Reading substitutions in an antibody against a NIPSNAP domain

The starting design is an antibody Fv that sits on a mostly helical surface of a NIPSNAP domain-containing protein from Pseudomonadota. All structures and binding labels here are predictions drawn from a modeled interface, not measurements.

Target: MIVEERIYDLRPNGAREFAQHFEREGIAIQRPVLGRLIGYFYTDIGPLNQVVHLWGYEDLEDRARRRAILLAMPEWQEYVRKNIQPLLVRMQNKILLPMSFSPPLPPLWQPEDEHARR

Starting design: VH: EVKLDETGGGLVQPGRPMKLSCVASGFKISEIGVNWVRQSPEKGLEWVAQILELYNYLETYYSDSVKGRFTISRDDSKSSVYLQMNNLRVEDMGIYYCTGYKDGKFYWGQGTSVTVSS VL: DVVMTQTPLSLPVSLGDQASISCRSSQSLDPIIAYLHFRWYLQKPGQSPKVLIYKASERESGVPDRFSGSGSGTDFTLKISRVEAEDLGVYFCSQKLGFTETFGGGTKLEIK

Modelled complex:
């Protein structure tokens, strides 16, 4: 298992708008395809206007396959153009290895999980 | 009214070229990626090629059956996408549709007929 | 390399009947990714294909609620609760994997 940390620097006051769009539309596209959302956060103290999100994968080959599927989706391409690109200043990422004492990664997303989270 | 319209089909001899056009009305074609899909009685519906919009670097993708012979391109100032078909074969015969996705809807043109015959 | 197999190839019905069309993918992909990229199309005579159902079960705007899609994994079904004359034509399933979309061979819905 590996973990990808993704860090987006957004335009001033962009984190709220980003979060609203992602909650309403973006998560329903991205999470089922990437599979293991660990967490999605924004900064309260420190570098303001940042969102940080973490994803689990089996390995780099699994990540490459899932991301290729995501990037080929016209719904995702449109979402990114409308709702991410206008707010986005810079992106960074890291690939991390979990230590043996880290909490277990979440299971793969399931359609029943979406209904249960209401 | 939002629509896509294909032109440029007709009769062509094997080995000869032909160029198809797809014109968008009621929206800017720069906002979407565009596909070509063809239909024949023998093979049914087949995806042919795709070109992405500018923010995805106008990346192009081709089915294995047309790689090296067909070139997809776009001219956003003319609201148009093109399919240059070189070295046409009898198996390329069919009705060619351009397709796209915008605002939750999938769009298909009316189709243009390509006949490859001696 | 994905093959989409539709059954039946021809489905004669009377108006008002229920109709059911099946589609099977040859490849066992991640069931959720397969489900999210599965579509049904209707092609009426002399017209281009039009999307009826996307994400296996979501109706396109303007599609009547008598159309319903279901399925998971490799097996998907389109049902029409009460066939009307405007429902006649050829139905295609498809599944998109990455940039490639693969289509079924079609099911012709026609009057007896």
């Amino acid at each position: 298992m590996i973990v990808e940390e993704r860090i987006y620097d957004l335009r001033p006051n962009g984190a709220r708008e980003f979060a609203q769009h992602f909650e309403r539309e973006g998560i329903a596209i991205q999470r089922p395809v990437l599979g293991r959302l660990i967490g999605y956060f924004y900064t309260d103290i420190g570098p303001l206007n940042q969102v940080v999100h973490l994803w689990g994968y089996e390995d780099l080959e699994d990540r490459a396959r899932r991301r290729a599927i995501l990037l080929a989706m016209p719904e995702w391409q449109e979402y990114v153009r409308k709702n991410i690109q206008p707010l986005l200043v810079r992106m960074q990422n890291k690939i991390l290895l979990p230590m043996s004492f880290s909490p277990p990664l979440p299971p793969l997303w399931q359609p029943e999980d979406e209904h249960a989270r209401r | 009214e939002v629509k896509l319209d294909e032109t440029g089909g007709g009769l062509v001899q094997p080995g000869r070229p032909m160029k198809l056009s797809c014109v968008a009305s009621g929206f800017k074609i720069s906002e979407i990626g565009v596909n070509w899909v063809r239909q024949s009685p023998e093979k049914g519906l087949e995806w042919v090629a795709q070109i992405l919009e500018l923010y995805n670097y106008l990346e192009t993708y081709y089915s294995d059956s047309v790689k090296g012979r067909f070139t997809i391109s776009r001219d956003d100032s003319k609201s148009s996408v093109y399919l240059q078909m070189n070295n046409l074969r009898v198996e390329d015969m069919g009705i060619y549709y351009c397709t796209g996705y915008k605002d939750g809807k999938f769009y298909w043109g009316q189709g243009t007929s390509v006949t490859v015959s001696s | 390399d994905v093959v989409m197999t539709q059954t039946p190839l021809s489905l004669p019905v009377s108006l008002g009947d229920q109709a059911s069309i099946s589609c099977r993918s040859s490849q066992s992909l991640d069931p959720i990714i397969a489900y999210l990229h599965f579509r049904w199309y209707l092609q009426k005579p002399g017209q281009s294909p039009k999307v009826l159902i996307y994400k296996a079960s979501e109706r396109e705007s303007g599609v009547p609620d008598r159309f319903s899609g279901s399925g998971s994994g490799t097996d998907f079904t389109l049902k029409i609760s009460r066939v009307e004359a405007e429902d006649l034509g050829v139905y295609f399933c498809s599944q998109k994997l990455g940039f490639t979309e693969t289509f079924g061979g079609g099911t012709k819905l026609e009057i007896k």

Numbering is sequential along each chain. Antibody residues are marked VH or VL, and unmarked residues belong to the target.

VH covers a charged helical stretch: VH Glu31, VH Glu53 and VH Tyr55 gather around Arg81, VH Tyr101 lies across Pro74, Glu75 and Glu78, and VH Asp103 pairs with Lys82. VL meets a more nonpolar patch containing Pro32, Ile69, Ala72, Met73 and Trp109, while VL Asp30 forms a salt bridge with Arg66. Each trial modifies the template, meaning the best design so far. Contacts can shift between models even at unchanged residues.

Trial 1. What does VL His37Leu do in CDR-L1?

Prediction: Affinity is expected to increase. The histidine rests against Met73, whereas the leucine rests against Ile69. Exchanging a polar ring for a hydrocarbon side chain plausibly improves the fit to this nonpolar spot. The variant becomes the template.

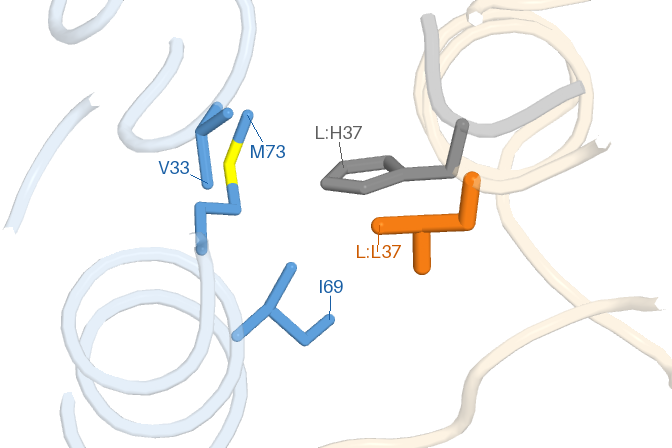
VL His37Leu with Val33, Ile69 and Met73; in the close-ups, old side chains are gray, new ones orange and target residues blue. Dashes in these pictures mark polar contacts in a single prediction; the text goes by what most predictions agree on, which may be fewer bonds.

Trial 2. How does VL Ile32Val, also in CDR-L1, fare?

Prediction: It ranks lower and is dropped. Isoleucine touches Pro32, Trp109 and Pro111, but valine, a carbon shorter, keeps only Trp109. VH Tyr55 also loses Val80. Reduced nonpolar contact probably explains the cost in this template.

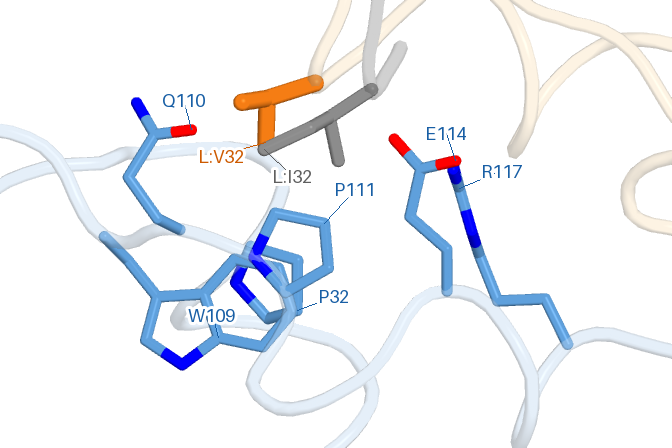
VL Ile32Val with Pro32, Trp109 and Pro111.

Trial 3. What follows from VH Lys102Leu in CDR-H3?

Prediction: The ranking is about the same, so the template stays. Lysine puts a positive charge near Arg81, while leucine merely grazes Glu78. Any relief from repulsion may be small, or offset by VH Tyr55 losing contact with Val80.

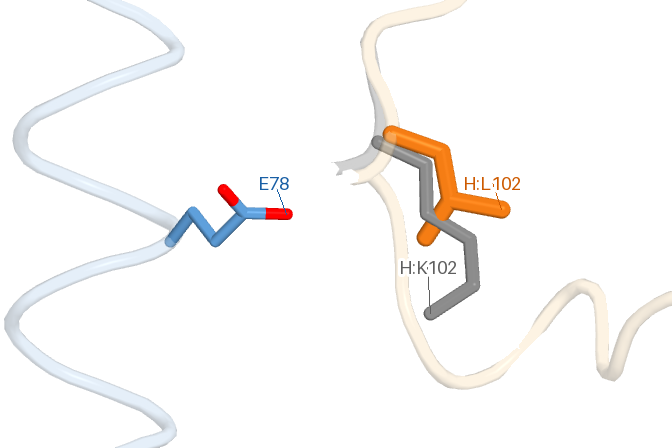
VH Lys102Leu with Glu78.

Trial 4. What is the effect of VH Phe106Tyr in CDR-H3?

Prediction: Computed binding is essentially unchanged, and the substitution is not kept. Phenylalanine brushes Pro74, and tyrosine hydrogen-bonds to Glu75, while VH Lys102 now lies near the like-charged Lys82. A new hydrogen bond may bring little when it replaces bonds to water.

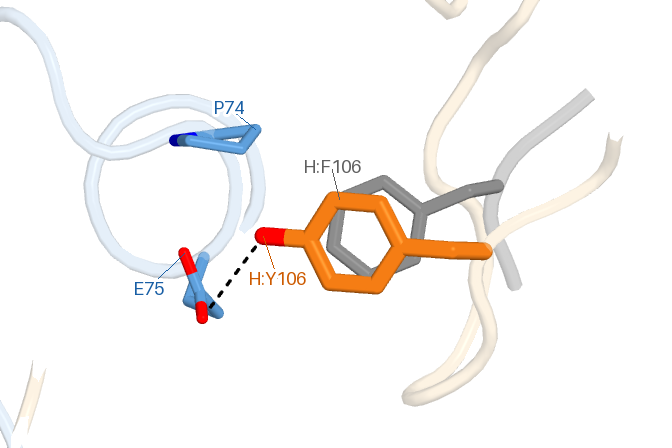
VH Phe106Tyr with Pro74 and Glu75.

Trial 5. How does VH Tyr101His/VL Lys96Ser/VL Phe99Val compare?

Prediction: It ranks far lower and is discarded. In the template, VH Tyr101 covers Pro74, Glu75 and Glu78, while in CDR-L3, VL Lys96 hydrogen-bonds to the backbone of Ala72 and VL Phe99 leans on that residue. All the replacements are smaller, which may strip away too much contact, but the variant cannot be placed reliably enough to tell.

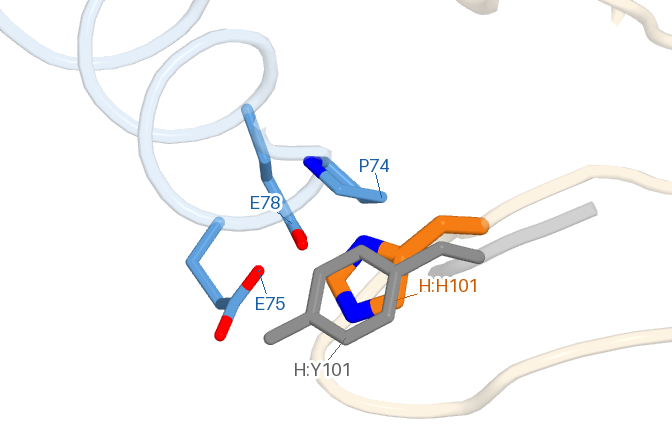
VH Tyr101His with Pro74, Glu75 and Glu78.

Trial 6. What does VL Phe99Ile do alone?

Prediction: It is computed to be unfavorable, and the template stands. Phenylalanine lies against Ala72, which isoleucine hardly reaches. Both are hydrophobic, so the ring's size and flat shape probably matter against so small a target side chain.

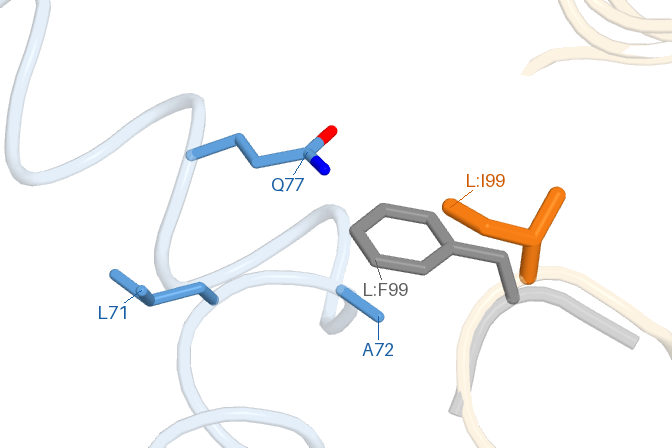
VL Phe99Ile with Leu71, Ala72 and Gln77.

Trial 7. Where does VH Tyr55Arg/VL Leu36Thr/VL Leu37Ile/VL Phe99Leu rank?

Prediction: It ranks far lower and is set aside. The original residues contact Val80 and Gln85 (VH Tyr55, CDR-H2), Pro32 (VL Leu36), Ile69 (VL Leu37) and Ala72 (VL Phe99). The variant has no dependable modeled placement. An arginine near Arg81 could be repelled, although no single substitution can be blamed.

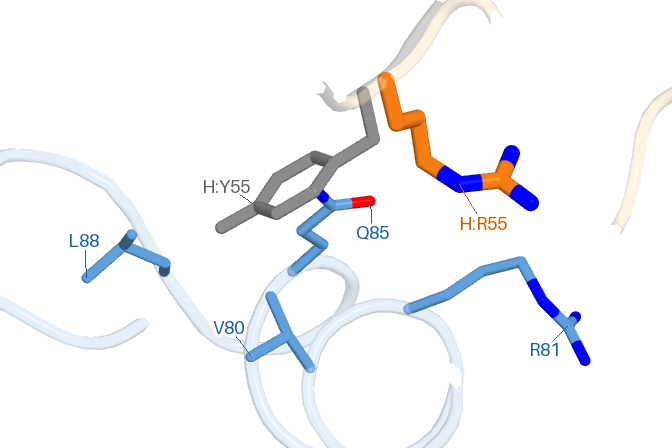
VH Tyr55Arg with Val80, Arg81 and Gln85.

Trial 8. What happens with VL Asp30Ser in CDR-L1?

Prediction: Modeled affinity decreases, so the aspartate stays. In this template it only skims Arg66 and Leu108, and serine makes no consistent contact. The short, neutral serine may forfeit a loose attraction to Arg66.

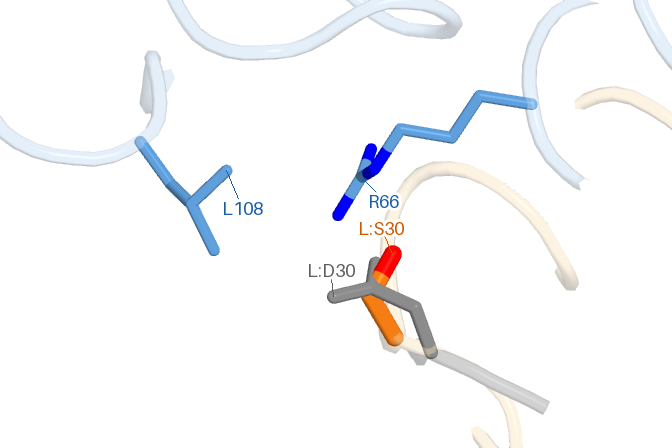
VL Asp30Ser with Arg66 and Leu108.

Trial 9. What comes of VH Glu53Pro/VL Arg39Tyr/VL Lys96Trp?

Prediction: The ranking holds roughly level, and none is adopted. In CDR-H2, VH Glu53 only grazes Gln77 and Arg81, whereas proline settles against Gln77. VL position 39 brushes Pro74 either way. VL Trp96 gives up the hydrogen bond to Ala72, while VL Phe99 gains Leu71. Gains and losses may cancel.

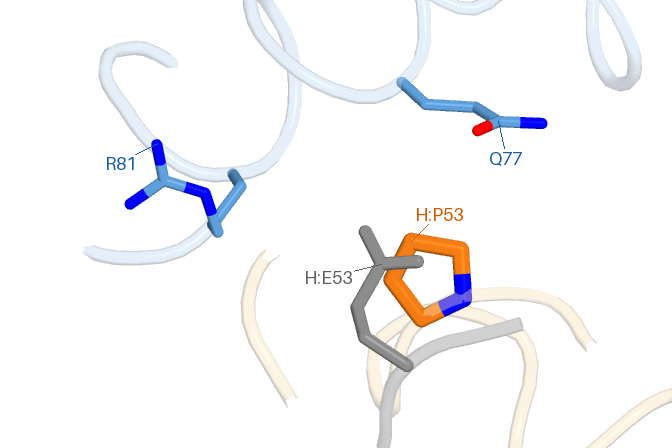
VH Glu53Pro with Gln77 and Arg81.

Trial 10. How does VH Glu31Leu/VH Tyr55Arg/VH Phe106Tyr/VL Phe99Leu fare?

Prediction: It is expected to diminish binding sharply and is dropped. The template's VH Glu31, in CDR-H1, lies against Arg81 with a backbone hydrogen bond, but the variant's position is too uncertain to assign contacts. VH Phe106Tyr is neutral alone, so suspicion falls on the lost acid and the rings removed from Val80 and Ala72.

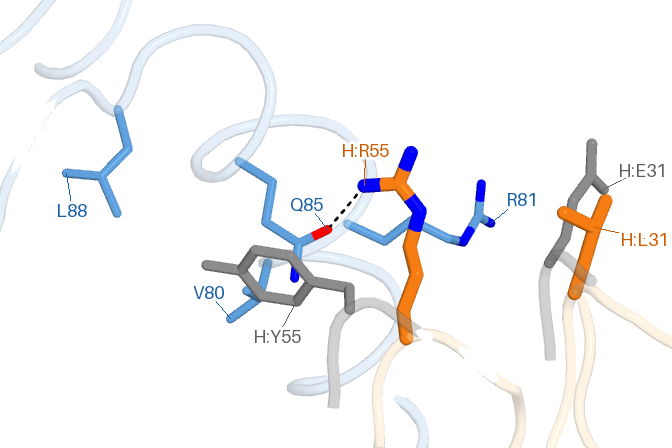
VH Tyr55Arg and VH Glu31Leu with Val80, Arg81 and Gln85.

Trial 11. What about VH Tyr101Ile/VL Ile32Phe/VL Leu37Val?

Prediction: Computed affinity decreases greatly, leaving the template in place. The substitutions remove the ring over Pro74, add bulk beside Trp109 and shorten the side chain facing Ile69. Any of these could spoil the fit, and the model offers no trustworthy arrangement to distinguish them.

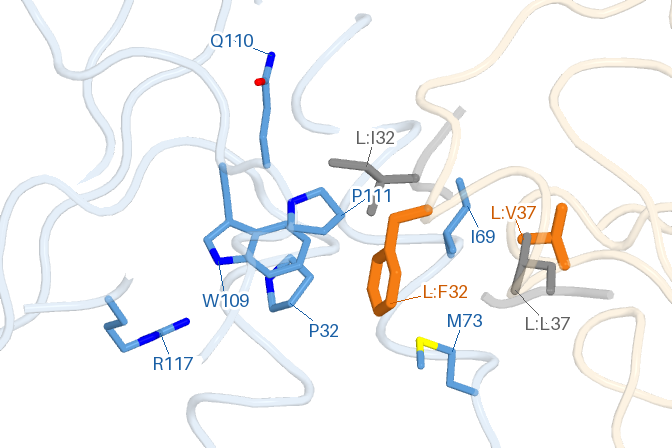
VL Ile32Phe and VL Leu37Val with Pro32, Ile69 and Trp109.

Trial 12. And VH Tyr101Trp/VL Ile32Val/VL Leu37Phe?

Prediction: This combination ranks far lower and is not kept. VH Trp101 retains the tyrosine's partners, VL Phe37 touches Met73 as well as Ile69, and VL Leu36 gains Val33. VL Val32 again loses Pro32 and Pro111. The contacts do not account for so large a fall.

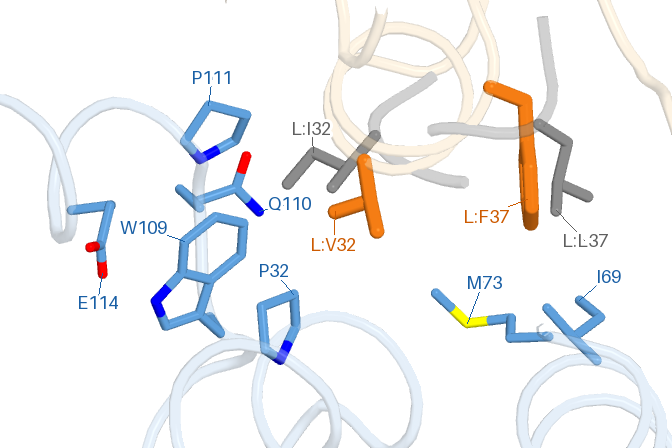
VL Ile32Val and VL Leu37Phe with Pro32, Ile69, Met73 and Trp109.

Trial 13. What does VH Glu53Leu/VH Leu58Gly/VL Glu60Leu do?

Prediction: It is expected to boost binding and becomes the template. VH Leu53 lies against Arg81, where the glutamate makes only glancing contact. Arginine's hydrocarbon stem can accommodate a nonpolar neighbor, which may explain the gain. VH position 58 and VL position 60 have no stable target contact before or after, though indirect effects remain possible.

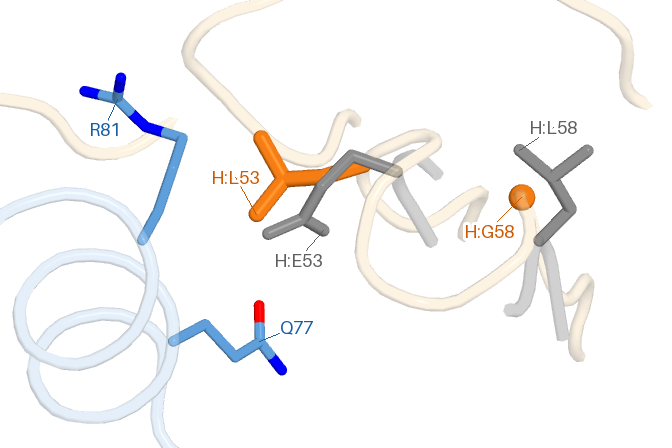
VH Glu53Leu and VH Leu58Gly with Gln77 and Arg81.

Trial 14. How does VL Asp30Gln/VL Leu36Trp/VL Ser57Gln compare?

Prediction: It is computed to be unfavorable, so the template stays. VL Asp30 forms a salt bridge with Arg66 here, which glutamine exchanges for a hydrogen bond. VL Trp36 keeps Pro32 and adds Trp109, while VL position 57 stays out of contact. The lost charge or the added bulk could be responsible.

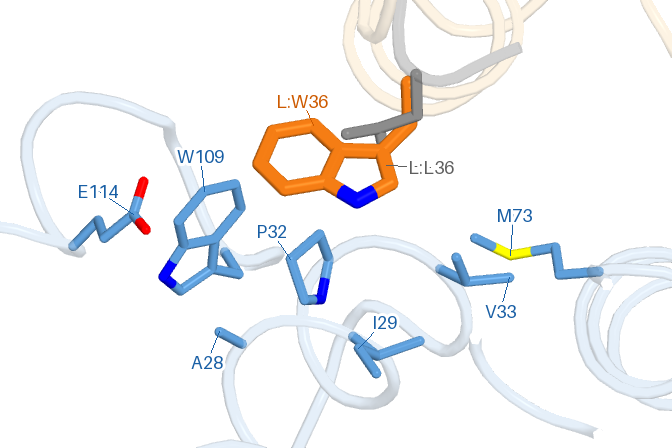
VL Leu36Trp with Pro32, Val33 and Trp109.

Trial 15. What results from VH Leu53Trp/VH Gly104Tyr/VL Leu37Gln/VL Lys55Phe?

Prediction: Modeled affinity is about unchanged, and the set is not adopted. VH Trp53 stays against Arg81, and VH Tyr104 hydrogen-bonds to Glu25, where glycine only skims Glu78. VL Phe55 meets Ile29, Met73 and Glu75, where lysine just grazes Glu75. VH Leu54 and VH Tyr55 also gain contacts. However, VL Gln37 loosens the contact with Ile69, perhaps offsetting these additions.

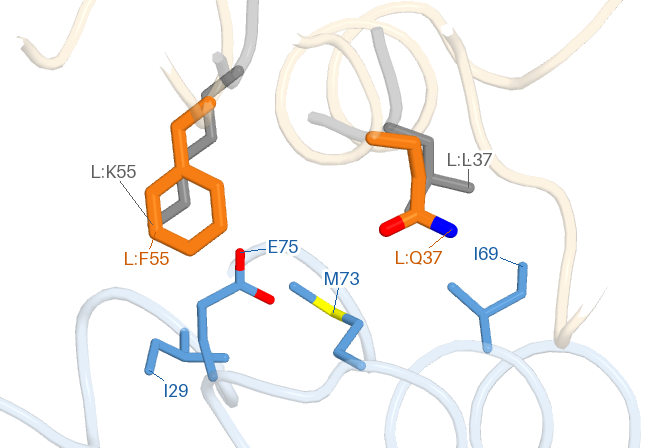
VL Lys55Phe and VL Leu37Gln with Ile29, Ile69, Met73 and Glu75.

Trial 16. Where does VH Leu52Tyr/VH Tyr101Lys/VL Tyr35Ile/VL Ser57Ile rank?

Prediction: It falls far below the template and is discarded. Of the replaced residues, only VH Tyr101 has substantial contact, with Pro74 and Glu75, while VH Leu52 brushes Gln77. The variant's docking is unresolved. Losing the tyrosine is a likely cause, even though lysine might seem suited to the nearby glutamates.

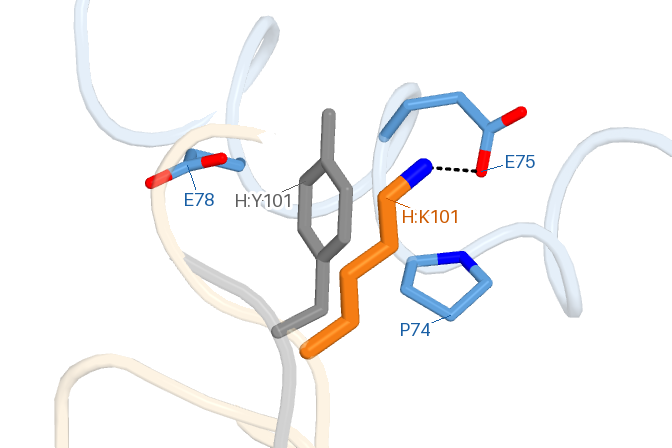
VH Tyr101Lys with Pro74, Glu75 and Glu78.

Trial 17. What is the effect of VH Glu31Asp/VL Asp30Gln/VL Ile32Val/VL Tyr35Ile?

Prediction: Computed affinity increases, and all are carried forward. VH Asp31 keeps the glutamate's contact with Arg81 and adds a salt bridge and a backbone hydrogen bond. VL Gln30 trades the salt bridge to Arg66 for a hydrogen bond. VL Val32 touches Pro32 and Trp109 instead of Trp109 and Pro111, and VL position 35 remains out of contact. The shorter acid may align better with Arg81, but it is not tested alone. VL Ile32Val, unfavorable in trial 2, is either outweighed or better accommodated here.

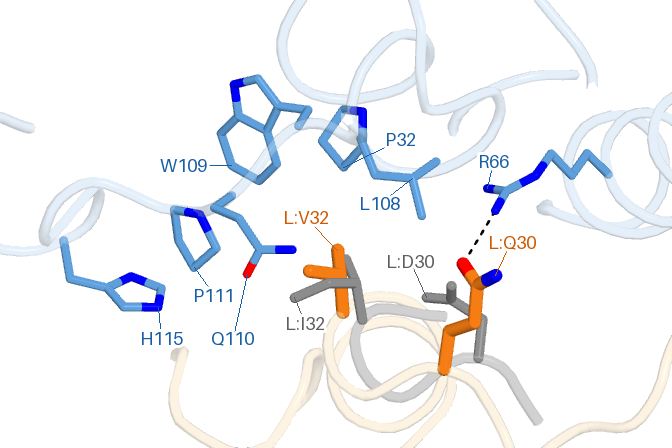
VL Ile32Val and VL Asp30Gln with Pro32, Arg66, Trp109 and Pro111.

The trial 17 design is the best overall, combining the substitutions of trials 1, 13 and 17. It ranks far higher than the starting design, with moderate confidence in its predicted interface.

Final design: VH: EVKLDETGGGLVQPGRPMKLSCVASGFKISDIGVNWVRQSPEKGLEWVAQILLLYNYGETYYSDSVKGRFTISRDDSKSSVYLQMNNLRVEDMGIYYCTGYKDGKFYWGQGTSVTVSS VL: DVVMTQTPLSLPVSLGDQASISCRSSQSLQPVIAILLFRWYLQKPGQSPKVLIYKASERLSGVPDRFSGSGSGTDFTLKISRVEAEDLGVYFCSQKLGFTETFGGGTKLEIK

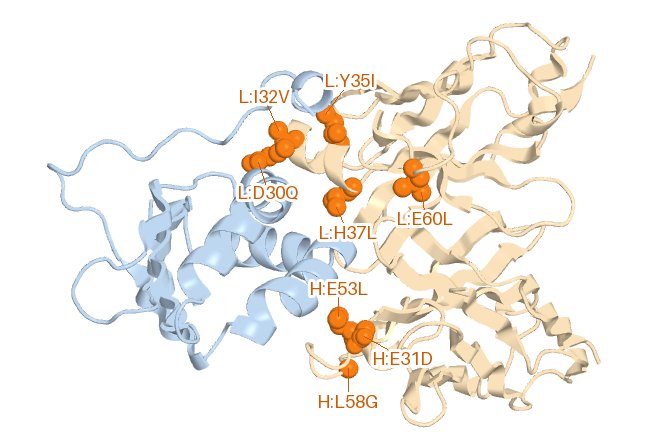
The final complex, with the target pale blue, the antibody pale orange and side chains that differ from the start as orange spheres.

The predictions favor surrounding Arg81 with a short acid at VH 31 and a nonpolar side chain at VH 53, although both arrive alongside other substitutions. They favor keeping VH Tyr55 against Val80 and Gln85, and VH Tyr101 across Pro74, Glu75 and Glu78. Every combination replacing either tyrosine ranks far lower, though neither is changed alone. VH Asp103 retains its salt bridge to Lys82 but is never varied.

On the VL side, the models favor leucine at 37 against Ile69, phenylalanine at 99 against Ala72, and modest aliphatic side chains at 32, 33 and 36 around Pro32, Val33 and Trp109. VL 30 appears to need a polar group that reaches Arg66, such as aspartate or glutamine.

The predictions argue against serine at VL 30, shrinking the ring at VL 99 and replacing several contacting aromatics together. Large rings at VL 32, 36 or 37 appear only in lower-ranking combinations, and extra contacts alone do not reliably raise predicted affinity.